User: The target is an RNA polymerase sigma-70 region 2 domain-containing protein from Streptomycetaceae, possibly one domain of a longer chain. The binder is a nanobody. Both are numbered sequentially along the chains shown.
Target sequence: MNIMTDSLGAGRSVPVAKKQTGIADLQSQYEGKVLALVVRDLAPVDPKAGEGIVMELVTRVWGMAERHAATAGRTTWAHLSWFAHHVVANRQQTAGC
Starting nanobody: QVQLVETGGGLVQPGGSLKLSCAASGSSITNYGMGWYRQAPGKQRELVATMATNGRTNSEDSVKGRFTISRDNAKNTVYLQMNSLKPEDTAVYYCNALDQRRDDLEYWGQGTQVTVSS

Co-folded model of the target and the binder:
Amino acid sequence: MNIMTDSLGAGRSVPVAKKQTGIADLQSQYEGKVLALVVRDLAPVDPKAGEGIVMELVTRVWGMAERHAATAGRTTWAHLSWFAHHVVANRQQTAGC
Amino acid sequence: QVQLVETGGGLVQPGGSLKLSCAASGSSITNYGMGWYRQAPGKQRELVATMATNGRTNSEDSVKGRFTISRDNAKNTVYLQMNSLKPEDTAVYYCNALDQRRDDLEYWGQGTQVTVSS
């Protein structure tokens, strides 16, 4: 199935290709929880991280969730929680860079 | 990039135990978030257990207390110890490595079949 999630012809309404319903539902249901989890887990790792860093990590979590849903099936809260822990853990690993 | 090969699956009776291995090559497993997933017939692949790059582990509620993820860095291998197996644990089990540098890619093994049946 052709499911390009990007809107083509953004200046012209295109009724094509929504994201898979599961990801849209997950974002609606868990957007606040993912944000809160990243903020909470990041605080001891990078206590001076501003909103920009937080939103970067949150964006990565949702990107991973989309790719996982497209390749391995449904993404759930378990996956989102795991992705959040992972991106925060890797922030500590890359701090010296 | 990393290549992953799962072994240790098989047929086991309910209440039995198995230990799965995920041997990695091409890169150190310490550079990856490691995960075990499973897919039962007719179902979607689901997360089972994880180990973050900092060593923190988690097991999902359906297997908590029964399954434990661990690793041996010298052998570049991740394990899933599976105890008190039930028929509903029957599935193909996949090892997954999550690269969080700039490419954010998931790497998968080919899977190993676990069958829990009388």
């Amino acid at each position: 199935m052709n499911i390009m999630t990007d809107s083509l012809g953004a200046g012209r309404s295109v009724p094509v290709a929504k994201k898979q319903t599961g990801i849209a539902d997950l974002q609606s249901q868990y957007e606040g929880k993912v944000l809160a989890l990243v903020v909470r887990d990041l605080a001891p790792v990078d206590p001076k991280a501003g909103e920009g860093i937080v939103m970067e990590l949150v964006t990565r979590v949702w990107g991973m969730a989309e790719r996982h849903a497209a390749t391995a099936g449904r993404t759930t809260w378990a996956h989102l929680s795991w992705f959040a822990h992972h991106v925060v853990a890797n922030r500590q690993q890359t701090a010296g860079c | 990039q990393v290549q992953l090969v799962e072994t240790g699956g098989g047929l086991v009776q309910p209440g039995g135990s198995l230990k799965l291995s995920c041997a990695a090559s091409g890169s150190s497993i310490t550079n990856y978030g490691m995960g075990w997933y499973r897919q039962a017939p007719g179902k979607q692949r689901e997360l089972v257990a994880t180990m973050a790059t900092n060593g923190r582990t988690n097991s999902e509620d359906s297997v908590k207390g029964r399954f434990t993820i661990s690793r041996d860095n010298a052998k570049n291998t991740v394990y899933l110890q599976m105890n008190s197996l039930k028929p509903e644990d029957t599935a193909v089990y996949y090892c997954n490595a999550l690269d969080q540098r700039r490419d954010d890619l998931e790497y998968w093994g080919q899977g190993t079949q676990v069958t829990v049946s009388s």
What does the site look like?

Reply: It is a mostly helical surface, rich in aromatic and histidine side chains: Trp77, Trp82, Phe83, His68, His79, His85 and His86. Arg60 and Arg67 add positive charge, and Asn90 and Gln93 offer polar groups. In the starting model, the binder's CDR2 and CDR3 do most of the work, helped by framework residues. Everything here about structure and binding comes from computation; none of it was measured in a laboratory.

User: True or false: compared with the starting design, glutamate in place of both Gly33 in CDR1 and Asp99 in CDR3 changes binding very little.

Reply: False; binding is predicted to deteriorate greatly. Gly33 and Asp99 make only slight contact with the target, at Trp82 and His86 for the glycine and His86 for the aspartate. The variant has no reliable modelled placement, so its new contacts can't be read. Glu33 adds bulk and charge where there was no side chain, which may be the problem, but the two mutations aren't separated. The starting design remains the best design so far.

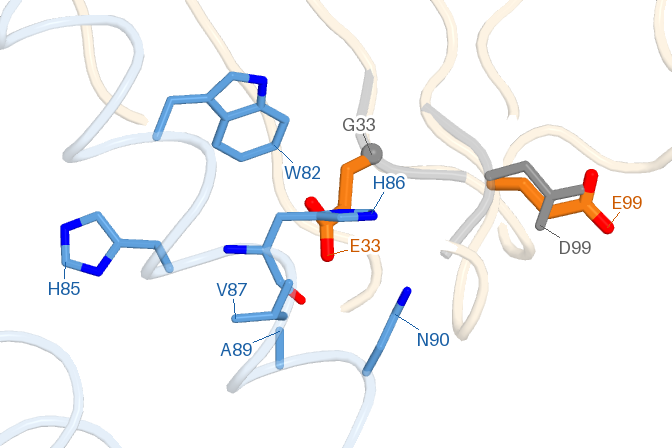
Glutamate in place of Gly33 and Asp99, laid onto the earlier pose, with old side chains gray, new ones orange and the target's residues, including Trp82, His86 and Asn90, blue. Each close-up shows one of several predicted models, with close polar atoms joined by dashes; the description keeps to bonds found in a majority of the models.

User: Following serine in place of Thr50 in CDR2 and arginine in place of Glu106 in CDR3, how does the binder compare with the best design so far?

Reply: It is predicted to bind comparably. Ser50 still rests against the target's Trp82, as Thr50 did. Glu106 had a hydrogen bond to the target's His68, and Arg106 holds no steady contact. The pose shifts, though, and the binder's Tyr37 gains hydrogen bonds to His68 and His79, which may compensate. The best design so far is unchanged.

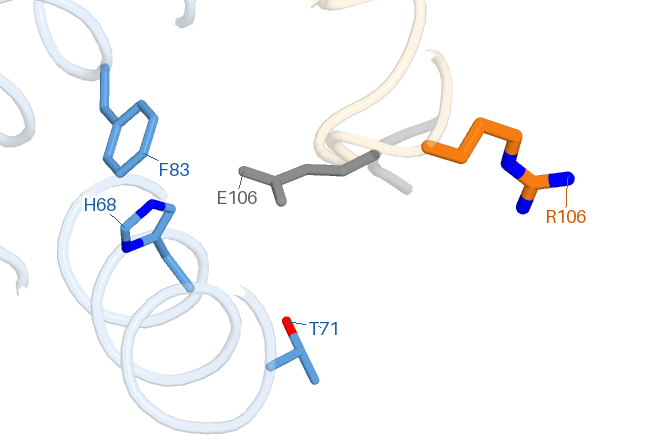
Arginine in place of Glu106, near the target's His68, Thr71 and Phe83.

User: Suppose threonine replaced Gln100 and tyrosine replaced Asp104, both in CDR3. What would happen to binding?

Reply: It would probably weaken, and by a large margin. Gln100 sits against the target's Asn90, while Asp104 forms a salt bridge with Arg60. Tyrosine has no negative charge to offer that arginine, a plausible reason for the loss. No dependable pose emerges for the variant, and the pair can't be untangled. The starting design is still the reference.

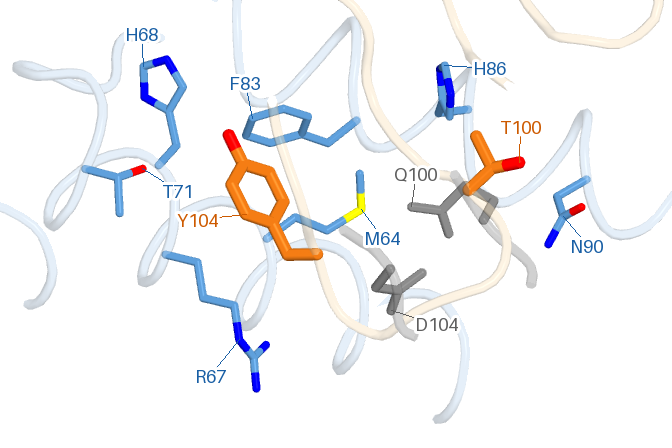
Threonine in place of Gln100 and tyrosine in place of Asp104, near the target's Arg67, His86 and Asn90.

User: How would isoleucine in place of Met34 in CDR1, with arginine in place of Gln100, change the interaction with the target?

Reply: It is predicted to strengthen it. Residue 34 only grazes the target's Trp82 before and after. Arg100 makes a hydrogen bond to Asn90 through its backbone, where Gln100 had only packed. Nearby, the binder's Asp103 now forms a salt bridge with Arg60. That added charge pairing may help, though neither mutation can claim the gain alone. This variant, with Ile34 and Arg100, becomes the best design so far.

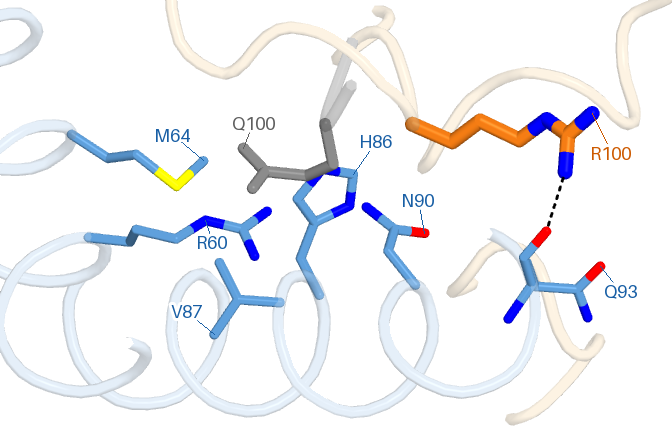
Arginine in place of Gln100, near the target's Arg60, Asn90 and Gln93.

User: Should isoleucine in place of Arg100, together with glutamate in place of Asp103, be considered a gain-of-binding variant?

Reply: No, it is predicted to lose a great deal of binding. Ile100 keeps the backbone hydrogen bond to the target's Asn90 and packs against Ala89, Asn90 and Gln93. Glu103 keeps the salt bridge with Arg60 but not the backbone hydrogen bond that Asp103 made to Arg67. The binder's Thr53 also loses its hydrogen bond to Asn90. Glutamate is longer than aspartate, which may disturb this stretch, but the contacts don't fully explain so large a drop. The best design so far stays.

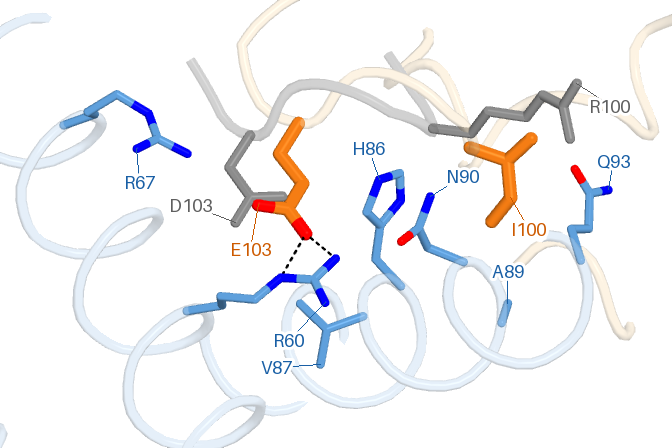
Isoleucine in place of Arg100 and glutamate in place of Asp103, near the target's Arg60, Arg67 and Asn90.

User: Is the pair of isoleucine for Thr50 and valine for Leu98 a gain-of-affinity substitution?

Reply: No, it is predicted to reduce affinity sharply. Thr50 packs against the target's Trp82, and Leu98, in CDR3, reaches Trp82, Phe83 and His86. The variant's placement is too uncertain to show what replaces those contacts. Valine is smaller than leucine and may fill the greasy patch less well, but Ile50 changes at the same time. The design with Ile34 and Arg100 is kept.

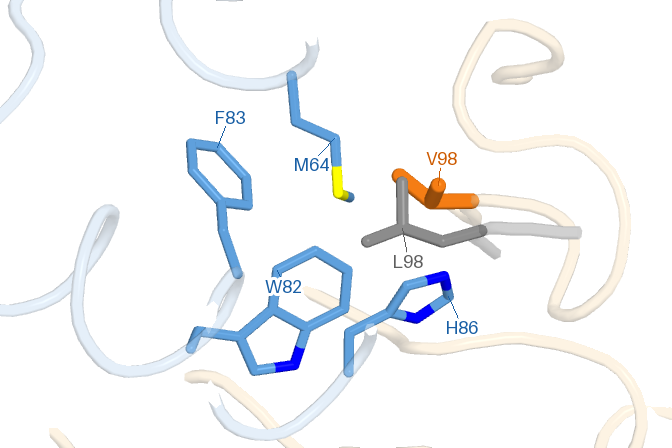
Valine in place of Leu98, near the target's Met64, Trp82, Phe83 and His86.

User: True or false: methionine in place of Ile34, which restores the original residue, and serine in place of Asp99 barely alter binding.

Reply: True, according to the prediction. Met34 grazes the target's Trp82 just as Ile34 did, and Ser99 keeps the backbone hydrogen bond to His86 that Asp99 made. Around them, the salt bridge to Arg60 passes from the binder's Asp103 to its Asp104. A contact made by the backbone can survive a change of side chain, which fits the result at 99. The best design so far doesn't change.

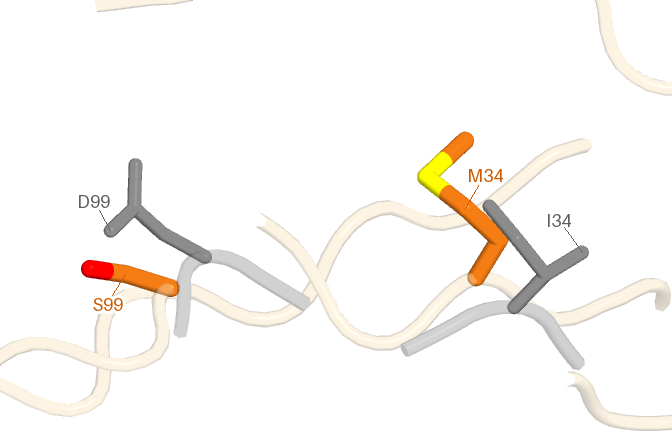
Methionine in place of Ile34 and serine in place of Asp99, with no target residue close enough to be drawn.

User: Following tyrosine in place of both Gly33 and Asn54, the latter in CDR2, how does the binder compare with the best design so far?

Reply: It is predicted to bind much worse. Gly33 lies lightly against the target's Trp82 and His86, and Asn54 packs on Ala89. Two large aromatic rings may simply be too bulky here. The model gives no trustworthy pose, so which one does the harm stays open. The reference stands.

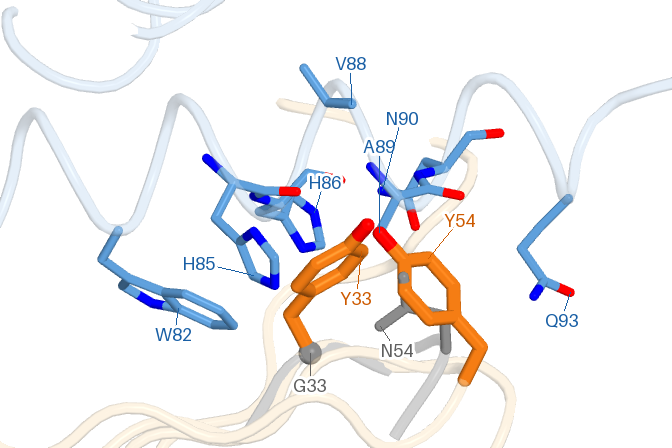
Tyrosine in place of Gly33 and Asn54, laid onto the earlier pose, near the target's Trp82, His86, Ala89 and Asn90.

User: Suppose leucine replaced Gly33 and isoleucine replaced Thr53 in CDR2. What then?

Reply: Binding would be expected to fall heavily. Thr53 has a hydrogen bond to the target's Asn90, which isoleucine's hydrocarbon side chain can't make. Leu33 also brings bulk to the glycine position. Either could contribute, but the new arrangement isn't confidently modelled. The best design so far is retained.

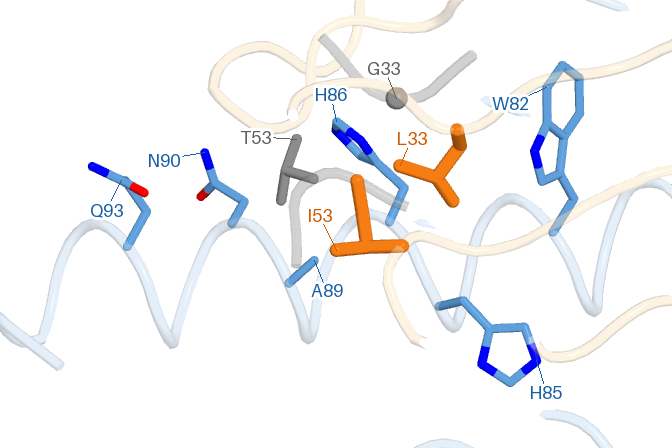
Leucine in place of Gly33 and isoleucine in place of Thr53, near the target's Trp82, His86 and Asn90.

User: How would tryptophan in place of Thr53, plus aspartate in place of Asn54, change the interaction?

Reply: It is predicted to weaken it considerably. Trp53 gives up the hydrogen bond to Asn90, instead bonding to the backbone of the target's Ala89 and packing on Ala89, Gln92 and Gln93. Asp54 touches Ala89 and Gln92 only lightly, where Asn54 had packed on Ala89. The binder's Asp103 also loses its packing on Arg60. With new contacts as well as lost ones, the list doesn't account for the size of the drop. The earlier design is kept.

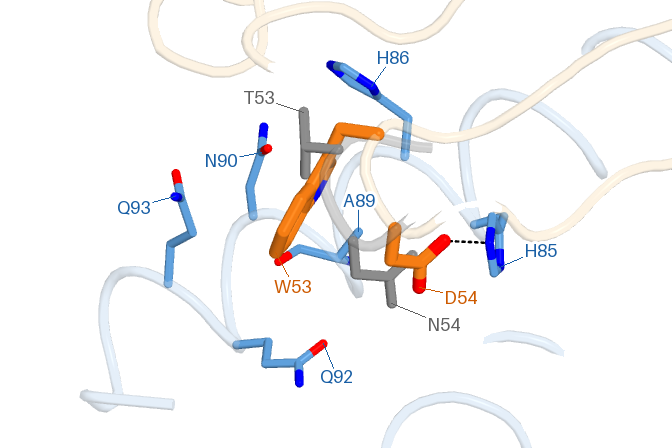
Tryptophan in place of Thr53 and aspartate in place of Asn54, near the target's Ala89, Asn90, Gln92 and Gln93.

User: Should alanine in place of Gly33, with asparagine in place of Asp103, count as a gain of binding?

Reply: No, a large loss is predicted. Asp103 has a salt bridge with the target's Arg60, packs on Arg60 and Met64, and makes a backbone hydrogen bond to Arg67. Asparagine is similar in size but uncharged, so losing the salt bridge is a likely factor. Alanine at 33 is a small addition, yet it can't be cleared of blame, and the pose is unreliable. The best design so far remains.

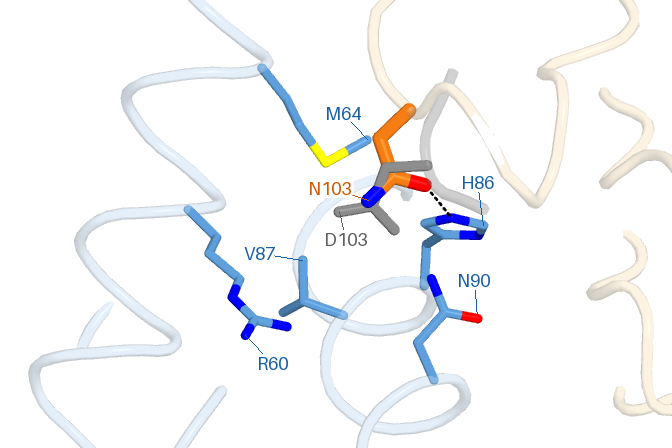
Asparagine in place of Asp103, near the target's Arg60, Met64, His86 and Asn90.

User: Is glycine in place of Ala52 in CDR2, alongside asparagine in place of Asp104, a gain-of-affinity change?

Reply: No, affinity is predicted to fall, though less drastically than in the heaviest losses. Gly52 only brushes the target's Trp82, where Ala52 had packed, plausibly because it lacks a side chain. Asn104 still packs on Arg67, but without the negative charge. Elsewhere, Asn54 loses its packing on Ala89 and Arg100 its backbone hydrogen bond to Asn90. The variant is not carried forward.

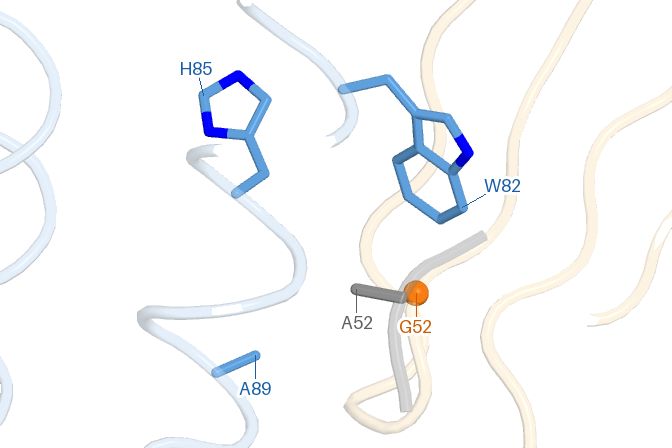
Glycine in place of Ala52, near the target's Trp82, His85 and Ala89.

User: True or false: phenylalanine in place of Ala52 and tryptophan in place of Asp104 leave binding about the same.

Reply: False; binding is predicted to deteriorate greatly. Ala52 packs on the target's Trp82 and Asp104 on Arg67. Both replacements are far larger, and tryptophan also removes a negative charge beside an arginine. Those are reasonable suspects, but no firm pose supports either. The reference is unchanged.

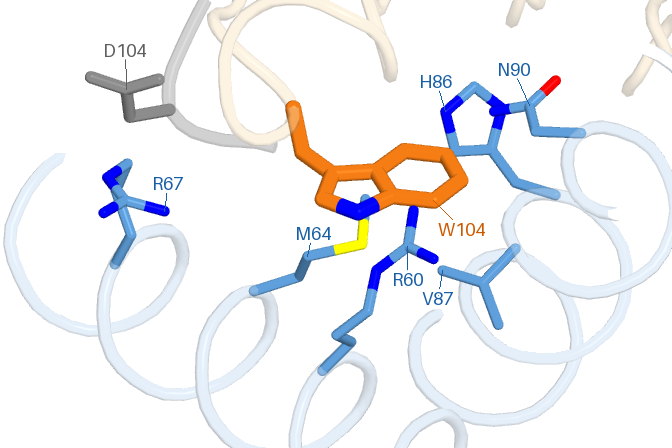
Tryptophan in place of Asp104, laid onto the earlier pose, near the target's Arg60, Arg67 and His86.

User: Following asparagine in place of Gly33 and aspartate in place of Thr50, how does binding compare?

Reply: It is predicted to be far worse than in the best design so far. Thr50 packs on the target's Trp82, and a charged aspartate is poorly suited to an aromatic surface. Asn33 again puts a side chain where glycine had none. The modelled position is not dependable, so the blame can't be divided. The variant is set aside.

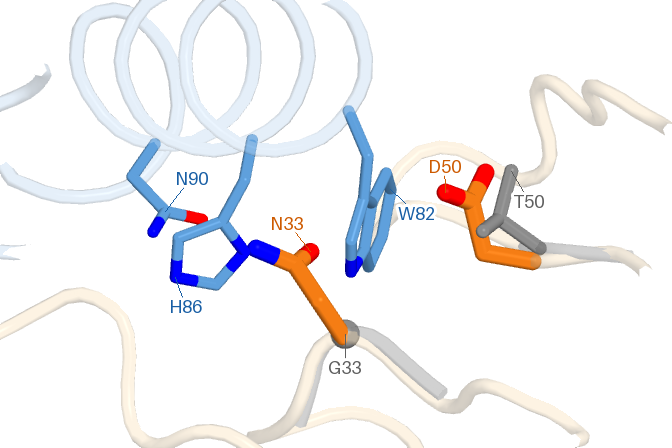
Asparagine in place of Gly33 and aspartate in place of Thr50, laid onto the earlier pose, near the target's Trp82, His86 and Asn90.

User: Suppose isoleucine replaced Thr50 and tyrosine replaced Arg100. What would happen to binding?

Reply: It would likely improve. Ile50 still packs on the target's Trp82, now with a more hydrophobic side chain. Tyr100 keeps the backbone hydrogen bond to Asn90 and adds packing on Gln93. The pose shifts too: the binder's Tyr37 gains a hydrogen bond to His79 and packs on Trp82, while Ala52 moves from Trp82 to His85. Better hydrophobic and aromatic contact may explain the gain, shared between the two. This variant, with Ile34, Ile50 and Tyr100, becomes the best design so far.

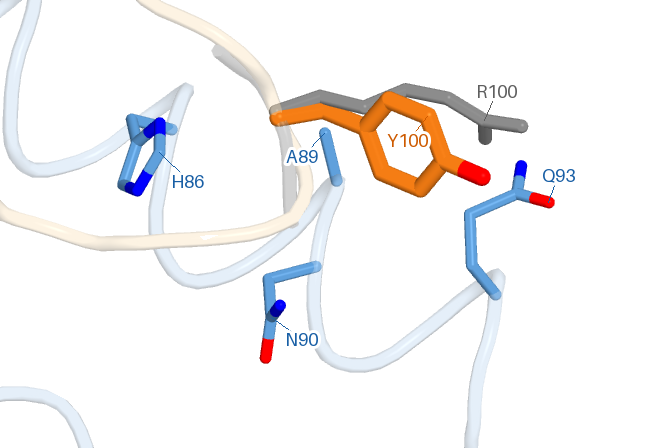
Tyrosine in place of Arg100, with the old binder laid onto the new pose, near the target's His86, Ala89, Asn90 and Gln93.

User: How would leucine in place of Ile34, with isoleucine in place of Leu98, change the interaction?

Reply: It is predicted to weaken it severely. Ile34 merely grazes the target's Trp82, whereas Leu98 packs on Trp82, Phe83 and His86. Isoleucine is as greasy as leucine but branched differently, so shape may matter here. Without a settled pose, that remains a guess, and Leu34 may contribute. The best design so far holds.

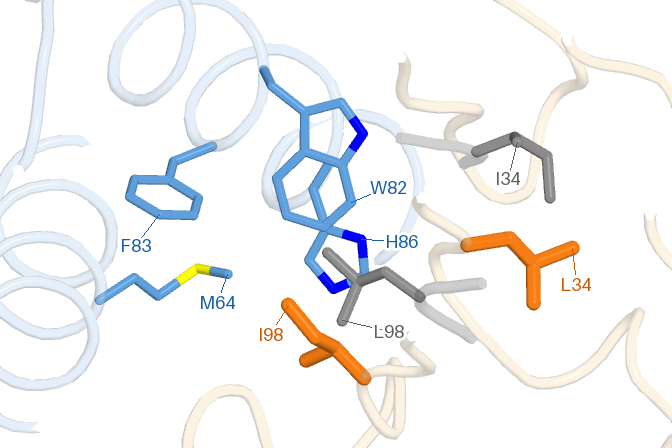
Leucine in place of Ile34 and isoleucine in place of Leu98, near the target's Met64, Trp82, Phe83 and His86.

User: Which design finishes as the overall best?

Reply: The one with Ile34, Ile50 and Tyr100, predicted to bind far better than the starting nanobody.
Final nanobody: QVQLVETGGGLVQPGGSLKLSCAASGSSITNYGIGWYRQAPGKQRELVAIMATNGRTNSEDSVKGRFTISRDNAKNTVYLQMNSLKPEDTAVYYCNALDYRRDDLEYWGQGTQVTVSS

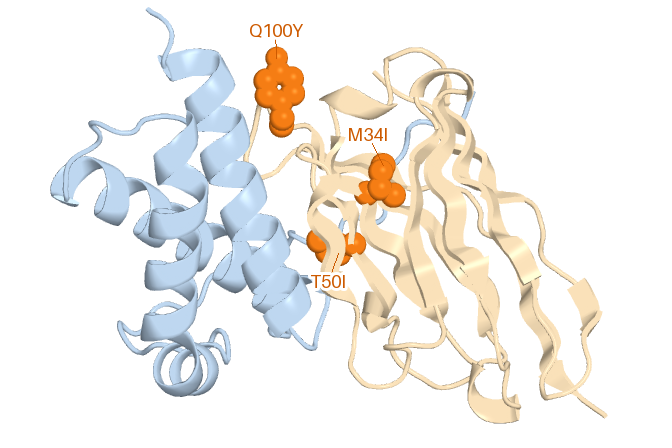
The whole final complex, with the target pale blue, the binder pale orange and the changed side chains as orange spheres.

User: So what does this target want from a binder?

Reply: The predictions favor a hydrophobic core with charged and polar contacts around it. Leu98 belongs against the target's Trp82, Phe83 and His86; both valine and isoleucine there coincide with large losses. Position 50 faces Trp82 and suits a small or hydrophobic side chain: serine is tolerated, and isoleucine appears in both a gain and a loss, so its partner matters. Aspartate there accompanies a large loss.

At position 100, tyrosine is the best choice seen, joining a backbone hydrogen bond to Asn90 with packing on Gln93. Asp103 is best kept for Arg60, since neither glutamate nor asparagine replaces it well. Asp104, beside Arg67, also looks worth keeping.

Gly33 is best left bare: all five replacements, even alanine, come with large losses, though always beside a second mutation. Ala52 seems to want a small side chain, but not none, and Thr53 and Asn54 are safest unchanged. Positions 99 and 106 look more forgiving, as serine and arginine, respectively, sit in variants predicted to bind about as well. Because every variant carries two mutations, these are leanings to test one at a time, not settled rules.